Researcher: The target is the chaperone NapD from Azospirillum agricola: MTATPETHISSLVIQHSPDRTEAVRAAASSIAGLDWCASENGKAVVTLVTASAGAVIDHIATLNAVPGVHTTTMVFHHYEPAD

The starting nanobody, numbered sequentially, is: QVQLVESGGGLVQAGGSLRLSCAVSGRTISSLDIGWFRQAPGKEREFVAGIIWSLDFSYVADSAKGRFTISRDNAKNSVYLQMDSLKPEDTALYYCAASSPFDWYRLFKSGKDLYWGQGTQVTVSS

This is the structural model for those sequences.
């Protein structure tokens, strides 16, 4: 018996070169379920909605590969049943 | 345990300004992320602005960007919403709300399961 599908909600901090803000935002915004909330002086606050914890890991890897990104840190994670 | 009390609403002419206050008790504002919401008659409550204490960041909804500013005062354990260039469509009951730290989806997007204040009325006449 498989488990009920889940919705995963994560909060991420992206540290990046300040002069790369628009390029990093564009790359991050191409990720389904990602919302760019705020950015100041090379630090971005984003939320990420995914179907699994593994997808969060994959998206962090994608973000880390973006030129200008130094780190991507998950500071919060919650999951709940999807309907 | 966490209680929020809004004040500073009132009647103002279009183009005017108001400063709303959210006094927090039961916990220090440094242990919470805080946002402002509003609800006009017959409409759903909507997010207006939020502040992330630990990162010293703020987020303002597109409808209020460039006109509203959110700030804090640690000594008074309070958060403020400075509202400038007010428009009649800003007329609403304004609530402050608090979430657990870093739960930014709830604070900035959904608004579900937050600690809520009672609201303060803002009325903007044309």
């Amino acid at each position: 018996m498989t488990a009920t599908p889940e919705t995963h909600i994560s909060s991420l901090v992206i540290q990046h070169s300040p002069d790369r803000t628009e390029a990093v935002r564009a790359a991050a915004s191409s990720i389904a379920g990602l919302d760019w909330c705020a950015s100041e002086n090379g630090k971005a606050v984003v939320t990420l909605v995914t179907a699994s914890a593994g997808a969060v890991i994959d998206h962090i890897a994608t973000l880390n590969a973006v030129p200008g990104v130094h780190t991507t840190t998950m500071v919060f994670h919650h999951y709940e049943p999807a309907d | 345990q966490v209680q929020l009390v809004e004040s500073g609403g009132g009647l103002v002419q279009a183009g005017g300004s108001l400063r709303l206050s959210c006094a927090v008790s039961g916990r220090t504002i440094s242990s919470l992320d805080i946002g402002w919401f509003r609800q006009a008659p017959g409409k759903e409550r909507e997010f207006v602005a939020g502040i992330i204490w630990s990162l010293d960041f703020s987020y303002v909804a597109d409808s209020a960007k460039g006109r509203f500013t959110i700030s804090r005062d640690n000594a008074k354990n309070s958060v403020y919403l400075q509202m400038d260039s007010l428009k009649p469509e800003d007329t609403a009951l304004y609530y402050c709300a608090a979430s657990s730290p870093f739960d930014w989806y709830r604070l900035f997007k959904s608004g579900k399961d937050l600690y809520w204040g009672q609201g303060t009325q803002v009325t903007v006449s044309s």

Modeller: All structures and binding changes here are computed predictions, not measurements.

Researcher: The first mutant has glycine in place of Asp103 and isoleucine in place of Trp104, both in the binder's CDR3. Asp103 touches target Phe76; Trp104 covers target Ser11, Val13, Val45 and Val75. Is binding predicted to strengthen or weaken?

Modeller: To weaken sharply, with no reliable pose. Lost aromatic surface or a floppier loop could be responsible.

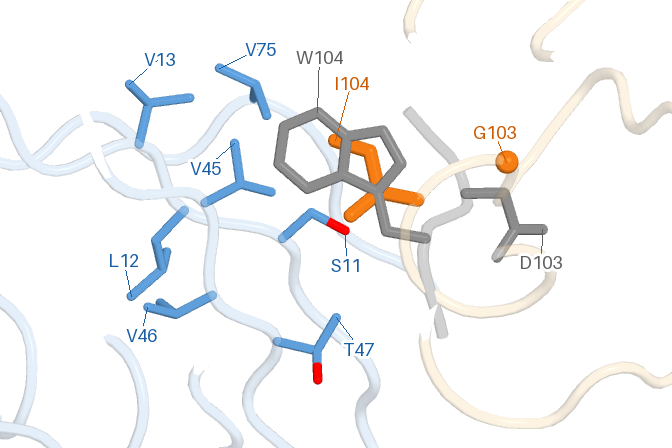
Binder mutations to Gly103 and Ile104 near target Ser11, Val13 and Val45, with old side chains gray, new ones orange and target residues blue. Only one of the repeated predictions is pictured each time, with dashes for its possible hydrogen bonds; the discussion ignores those that don't recur across predictions.

Researcher: Would you expect isoleucine in place of Pro101 and tyrosine in place of Phe102 to loosen the hold? Pro101 grazes target Phe76; Phe102 rests on target Val75 and Phe76.

Modeller: No, the predicted hold is about unchanged. Tyr102 keeps those contacts and a backbone hydrogen bond to target Ser11, so its hydroxyl seems tolerated. Ile101 makes no lasting contact.

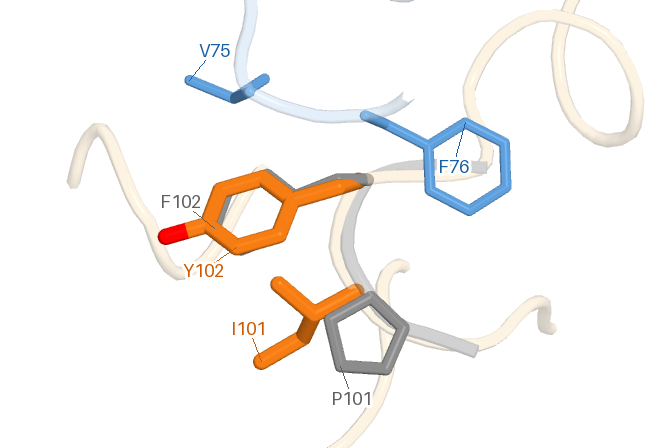
Mutations to Ile101 and Tyr102, with target Val75 and Phe76.

Researcher: Consider phenylalanine in place of Trp104 alone, on the target's valine patch. Does it raise, lower or preserve binding?

Modeller: It roughly preserves predicted binding. Phe104 keeps every contact, including its backbone hydrogen bond to target Ser11, and binder Phe108 now reaches target Ala38 and Val45. One ring apparently suffices.

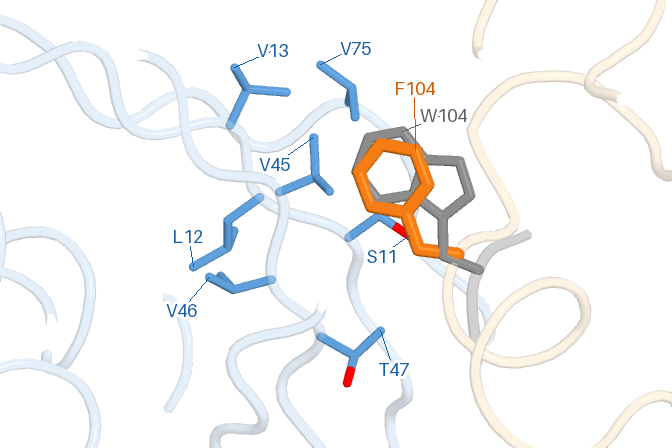
Mutation to Phe104, with target Ser11, Val13, Val45 and Val75.

Researcher: In CDR2, Leu55 brushes target Val13, Lys43 and Val45, while Phe57 lies against target Ala38, Glu40 and Val45. Do lysine in place of Leu55 and leucine in place of Phe57 strengthen or weaken binding?

Modeller: They are predicted to weaken it. Lys55 has no stable contact, and Leu57 retains only Val45. Charge repulsion from target Lys43 or the missing ring may explain it.

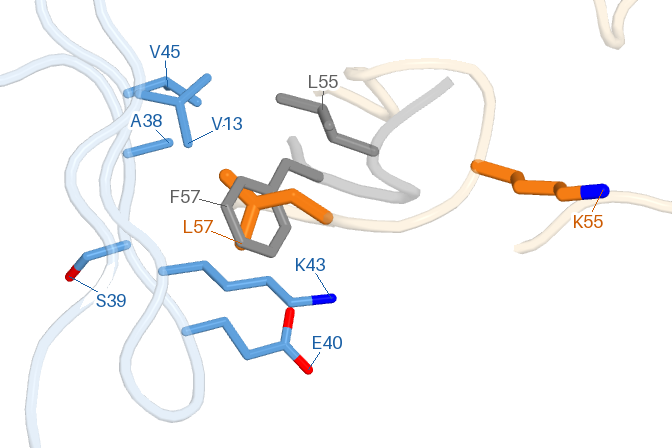
Mutations to Lys55 and Leu57, with target Ala38, Glu40, Lys43 and Val45.

Researcher: Would glutamate in place of Asp103, beside target Phe76, and arginine in place of Lys109, which salt-bridges target Asp35, loosen the hold?

Modeller: Yes, in the prediction it loosens. Glu103 still touches Phe76, but the salt bridge disappears and binder Tyr105 loses target Val49. Keeping the charge may not keep the geometry.

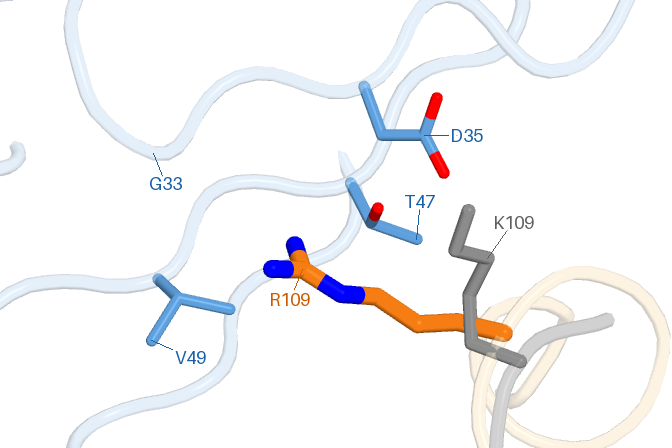
Mutation to Arg109, with target Asp35 and Val49.

Researcher: Consider tyrosine in place of Asp56, leucine in place of Phe102 and phenylalanine in place of Trp104. Asp56 has no steady partner; the others share target Ser11 and Val75. What happens to binding?

Modeller: Predicted binding rises, and this becomes the parent sequence. Leu102 releases target Phe76, binder Leu55 gains a backbone hydrogen bond to target Lys43, and binder Phe108 spreads onto target Ala38 and Val45. Yet Phe104 alone gives those gains without improvement, and Tyr56 has no steady partner, so contacts leave this unexplained.

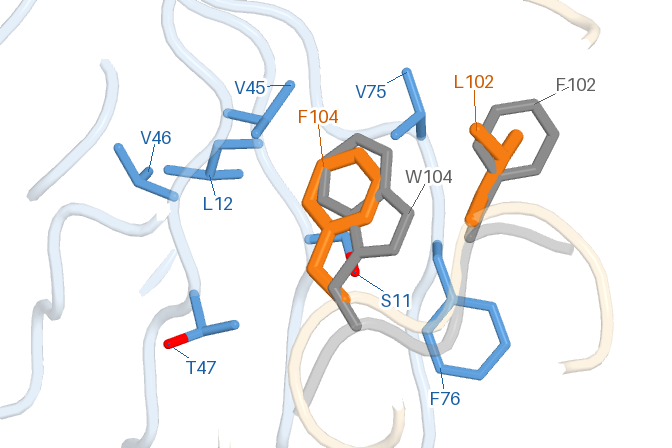
Mutations to Leu102 and Phe104, with target Ser11, Val45, Val75 and Phe76.

Researcher: Phe108 now covers target Cys37, Ala38 and Val45. Is leucine in place of Phe108 predicted to strengthen or weaken binding?

Modeller: To weaken it greatly. Leu108 reaches only Cys37, and binder Phe57 loses target Lys43. This lone mutation suggests the patch needs a broad ring.

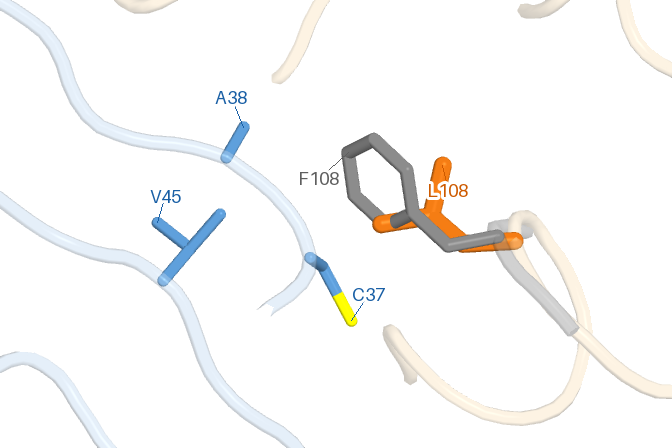
Mutation to Leu108, with target Cys37, Ala38 and Val45.

Researcher: Would asparagine in place of Asp33, a CDR1 residue without steady target contact, and alanine in place of Leu102, which meets target Val75, loosen the hold?

Modeller: Yes, the predicted hold loosens drastically, and no dependable pose emerges. Alanine may be too short for Val75, though Asp33 could matter indirectly.

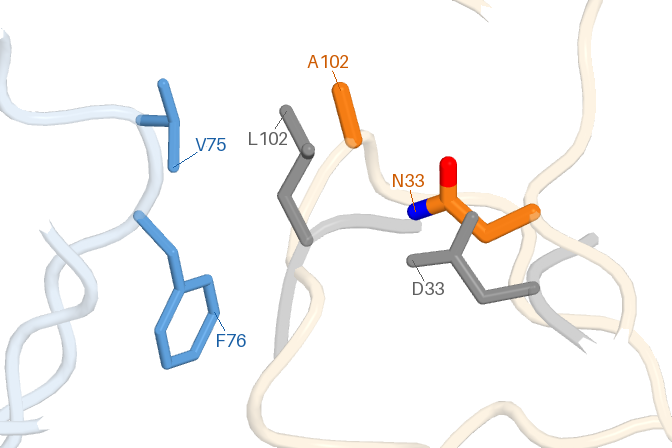
Mutations to Asn33 and Ala102, with target Val75 and Phe76.

Researcher: Consider isoleucine in place of Leu55, which meets target Val13 and Lys43, and valine in place of Phe104, on the valine patch. Is binding raised, lowered or preserved?

Modeller: Greatly lowered, by prediction. Ile55 keeps its contacts, but Val104 loses target Val13 and Val75 while gaining Thr47, and binder Ile52 and Phe108 leave target Val45. Valine is probably too small to organize this core.

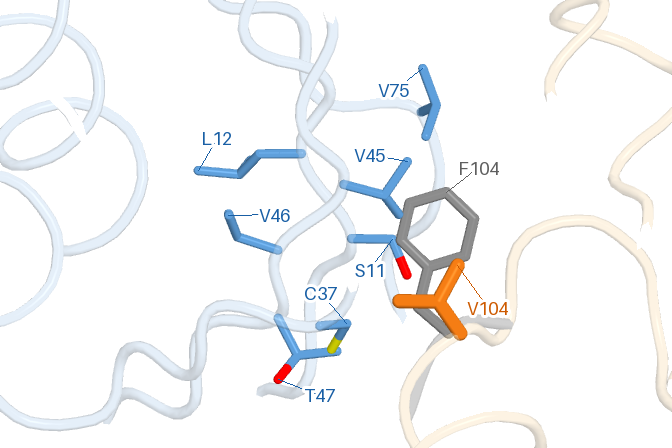
Mutation to Val104, with target Ser11, Val45, Thr47 and Val75.

Researcher: Next comes aspartate in place of Ser31, which has no steady target contact, again with isoleucine in place of Leu55. Stronger or weaker?

Modeller: Predicted stronger, making this the parent sequence. Ile55 keeps target Val13 and Lys43, and Asp31 finds no partner, so the contacts offer no explanation. It does point to Val104 as the previous mutant's likely problem.

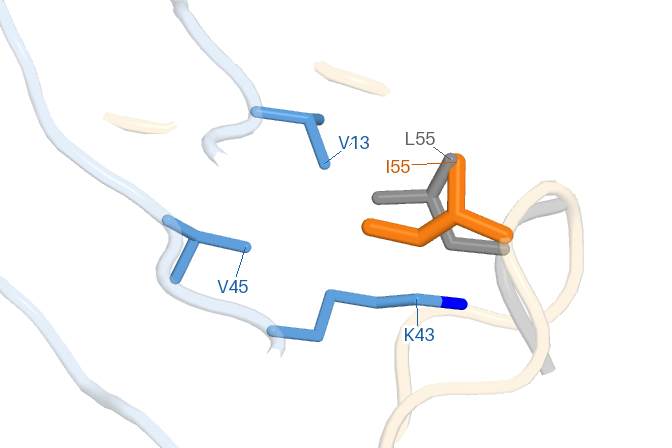
Mutation to Ile55, with target Val13, Lys43 and Val45.

Researcher: Would tryptophan in place of Leu102, on target Val75, and tyrosine in place of Phe108, on target Cys37, Ala38 and Val45, loosen the hold?

Modeller: Yes, severely in the model, with no trustworthy pose. Tryptophan may crowd the site, or the hydroxyl may sit badly against nonpolar surface.

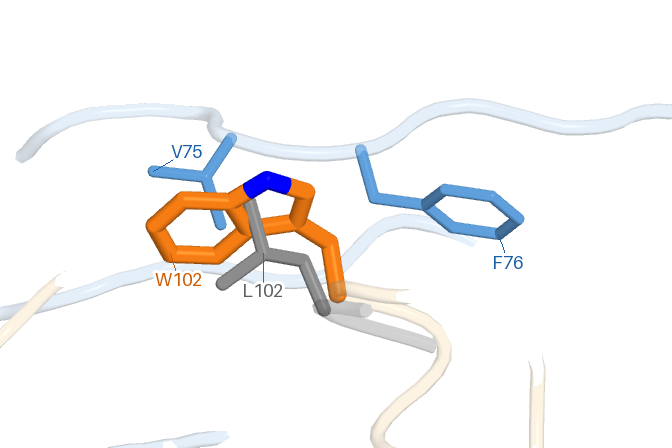
Mutation to Trp102, with target Val75 and Phe76.

Researcher: Consider serine in place of Pro101, alanine in place of Leu102 and aspartate in place of Gly111. The first grazes target Phe76, the second meets target Val75, and the third has no steady contact. How does binding fare?

Modeller: Predicted binding falls steeply, without a convincing pose. Both alanine mutants fare badly, though neither isolates it, and replacing proline and glycine could also reshape CDR3.

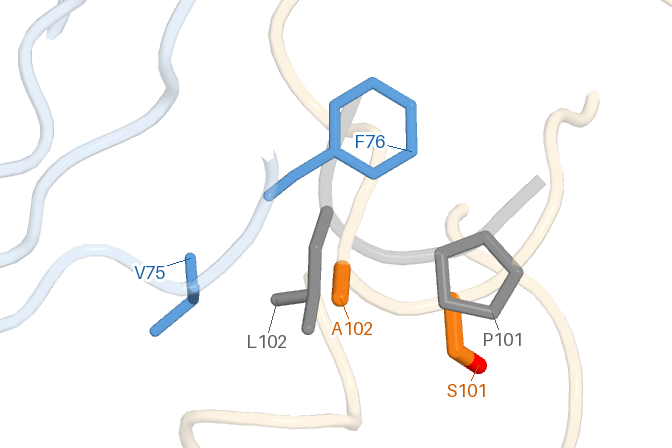
Mutations to Ser101 and Ala102, with target Val75 and Phe76.

Researcher: Tyr59, in CDR2, now leans on target Ala38 and Ser39. Does glycine in place of Tyr59 strengthen or weaken binding?

Modeller: It is predicted to strengthen it, and joins the parent sequence. Gly59 only skims target Glu40, but binder Asp62 gains a salt bridge to target Arg25, and binder Lys65 hydrogen-bonds to the backbone of target Ser39. Removing the ring probably lets the framework approach.

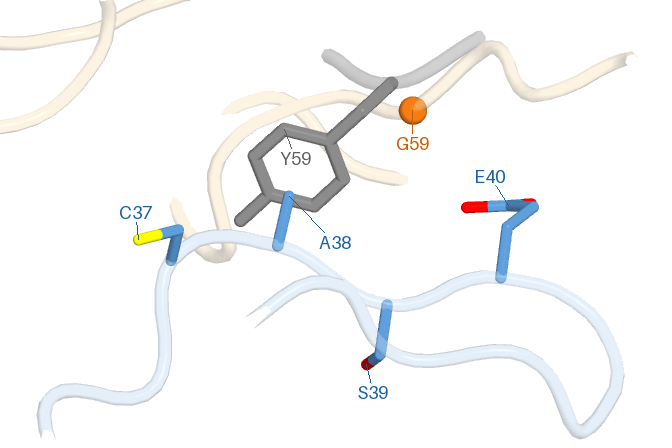
Mutation to Gly59, with target Ala38, Ser39 and Glu40.

Researcher: Would valine in place of both Ile52 and Ile55, with asparagine in place of Phe108, loosen the hold? Ile52 grazes target Val45, Ile55's backbone bonds to target Lys43, and Phe108 covers target Cys37 and Val45.

Modeller: Yes, the predicted loss is large and the pose unresolved. Polar Asn108 is the chief suspect, since even leucine serves poorly there, but the valines may contribute.

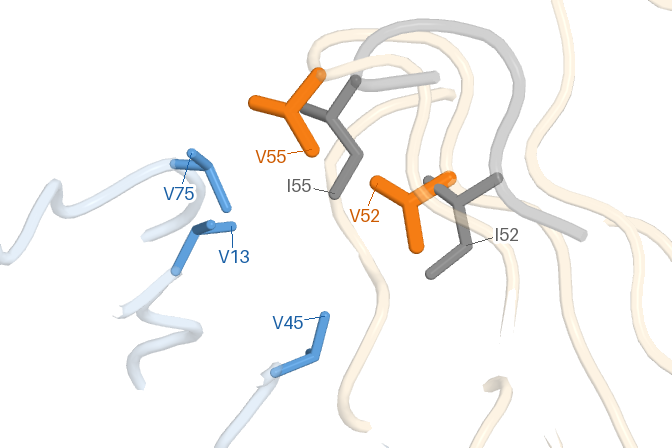
Mutations to Val52 and Val55, with target Val13, Val45 and Val75.

Researcher: Consider asparagine in place of Ser58, which just brushes target Glu40. Is binding raised, lowered or preserved?

Modeller: About preserved, in the prediction. Asn58 is equally peripheral, so this polar swap probably matters little.

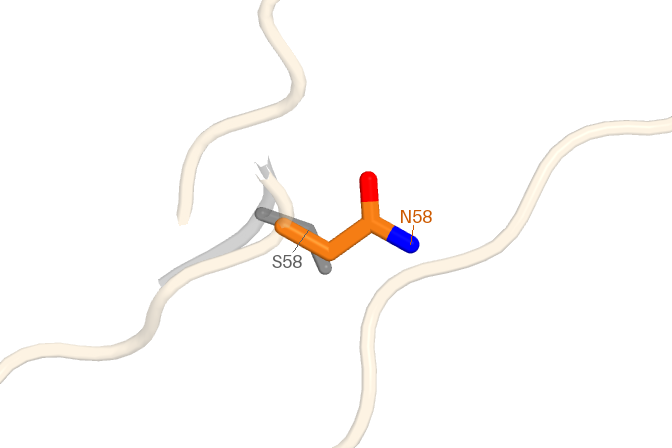
Mutation to Asn58, with no target residue close enough to draw.

Researcher: Take phenylalanine in place of Tyr56, arginine in place of Phe57 and asparagine in place of Tyr105. Tyr56 grazes target Lys43; Phe57 spans target Ala38, Ser39, Glu40, Lys43 and Val45; Tyr105 covers target Ile9, Thr47 and Val49. Stronger or weaker?

Modeller: Predicted far weaker, with no credible pose. Replacing two well-packed rings with charged or polar groups probably strips away hydrophobic contact.

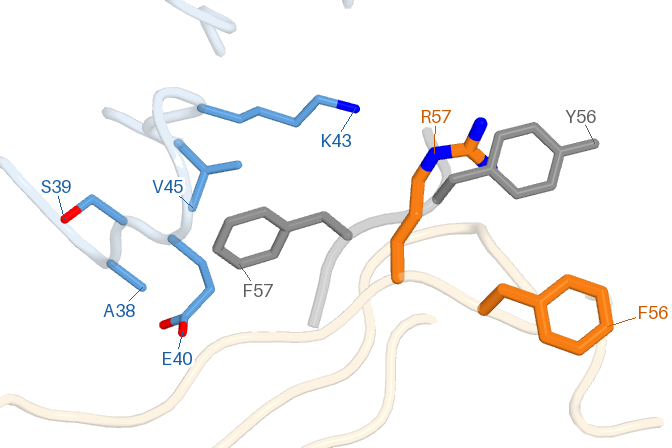
Mutations to Phe56 and Arg57, laid onto the parent sequence's pose, with target Glu40, Lys43 and Val45.

Researcher: Would leucine in place of Ile52, tryptophan in place of Leu102 and isoleucine in place of Tyr105 loosen the hold? The old residues meet target Val45, Val75 and the Ile9 patch, respectively.

Modeller: Yes, the modelled hold loosens greatly. Leu52 settles against Val45 and Trp102 adds target Phe76, but Ile105 loses target Val49. The added contacts may not repay the lost ring, or tryptophan may strain the loop.

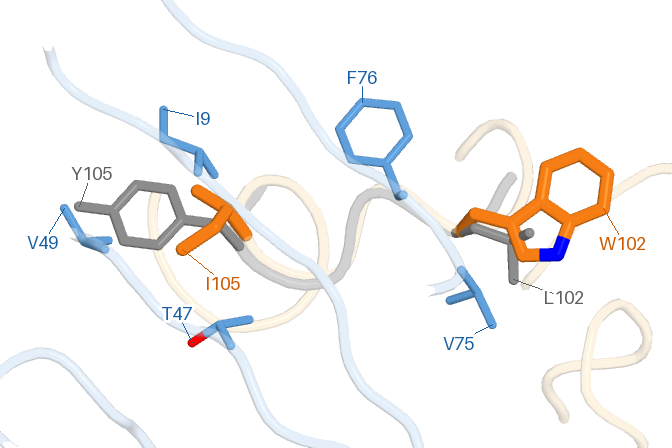
Mutations to Trp102 and Ile105, with target Ile9, Val49, Val75 and Phe76.

Researcher: Consider isoleucine in place of Phe57, on the target strand around Glu40 and Lys43. What happens to binding?

Modeller: Predicted binding drops sharply. Ile57 loses Lys43, while binder Lys65 loses its bond to target Ser39 and sits near the like-charged target Arg25. The flat ring likely positions this whole edge.

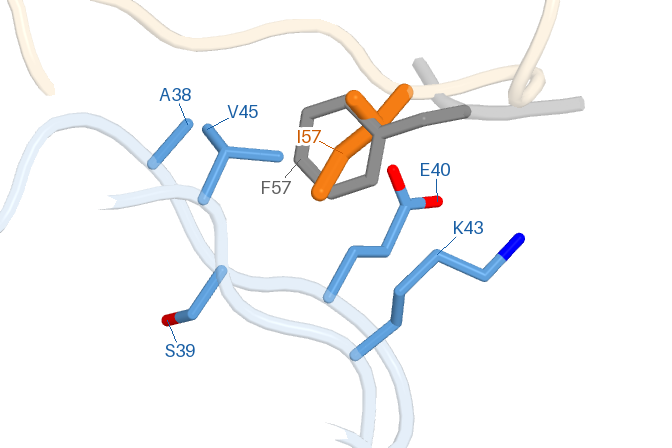
Mutation to Ile57, with target Ala38, Glu40, Lys43 and Val45.

Researcher: Which design is best overall?

Modeller: The Gly59 mutant, which also carries Asp31, Ile55, Tyr56, Leu102 and Phe104. It has a confidently modelled interface and far better predicted binding than the start: QVQLVESGGGLVQAGGSLRLSCAVSGRTISDLDIGWFRQAPGKEREFVAGIIWSIYFSGVADSAKGRFTISRDNAKNSVYLQMDSLKPEDTALYYCAASSPLDFYRLFKSGKDLYWGQGTQVTVSS

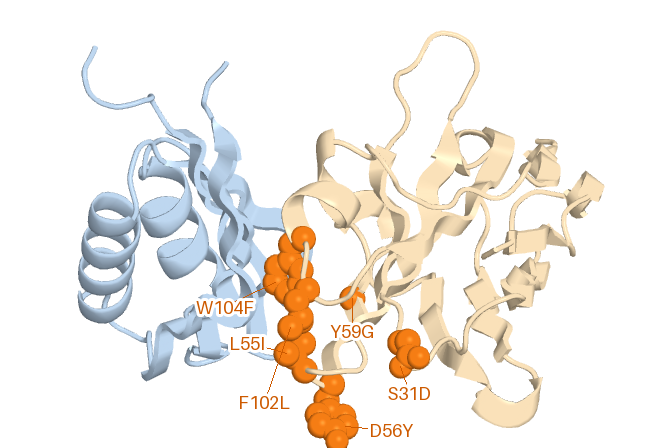
The final complex, with the target pale blue, the binder pale orange and mutated side chains as orange spheres.

Researcher: What does this target want from a binder?

Modeller: The predictions favor aromatic rings across its strands: binder Phe57 over target Ala38 and Lys43, Phe104 on the valine patch, Phe108 on target Cys37 and Val45, and probably Tyr105 on target Ile9 and Val49. Binder position 102 suits leucine or a single ring beside target Val75.

They also favor backbone hydrogen bonds from binder positions 102 and 104 to target Ser11 and from 55 to target Lys43, binder Lys109 against target Asp35, and glycine at 59, which seems to let binder Asp62 and Lys65 engage.

They disfavor aliphatic replacements at binder positions 57 and 108. On evidence from combined mutations only, also avoid small branched residues at 104, alanine or tryptophan at 102, arginine at 109, and small polar or charged replacements for the interface rings.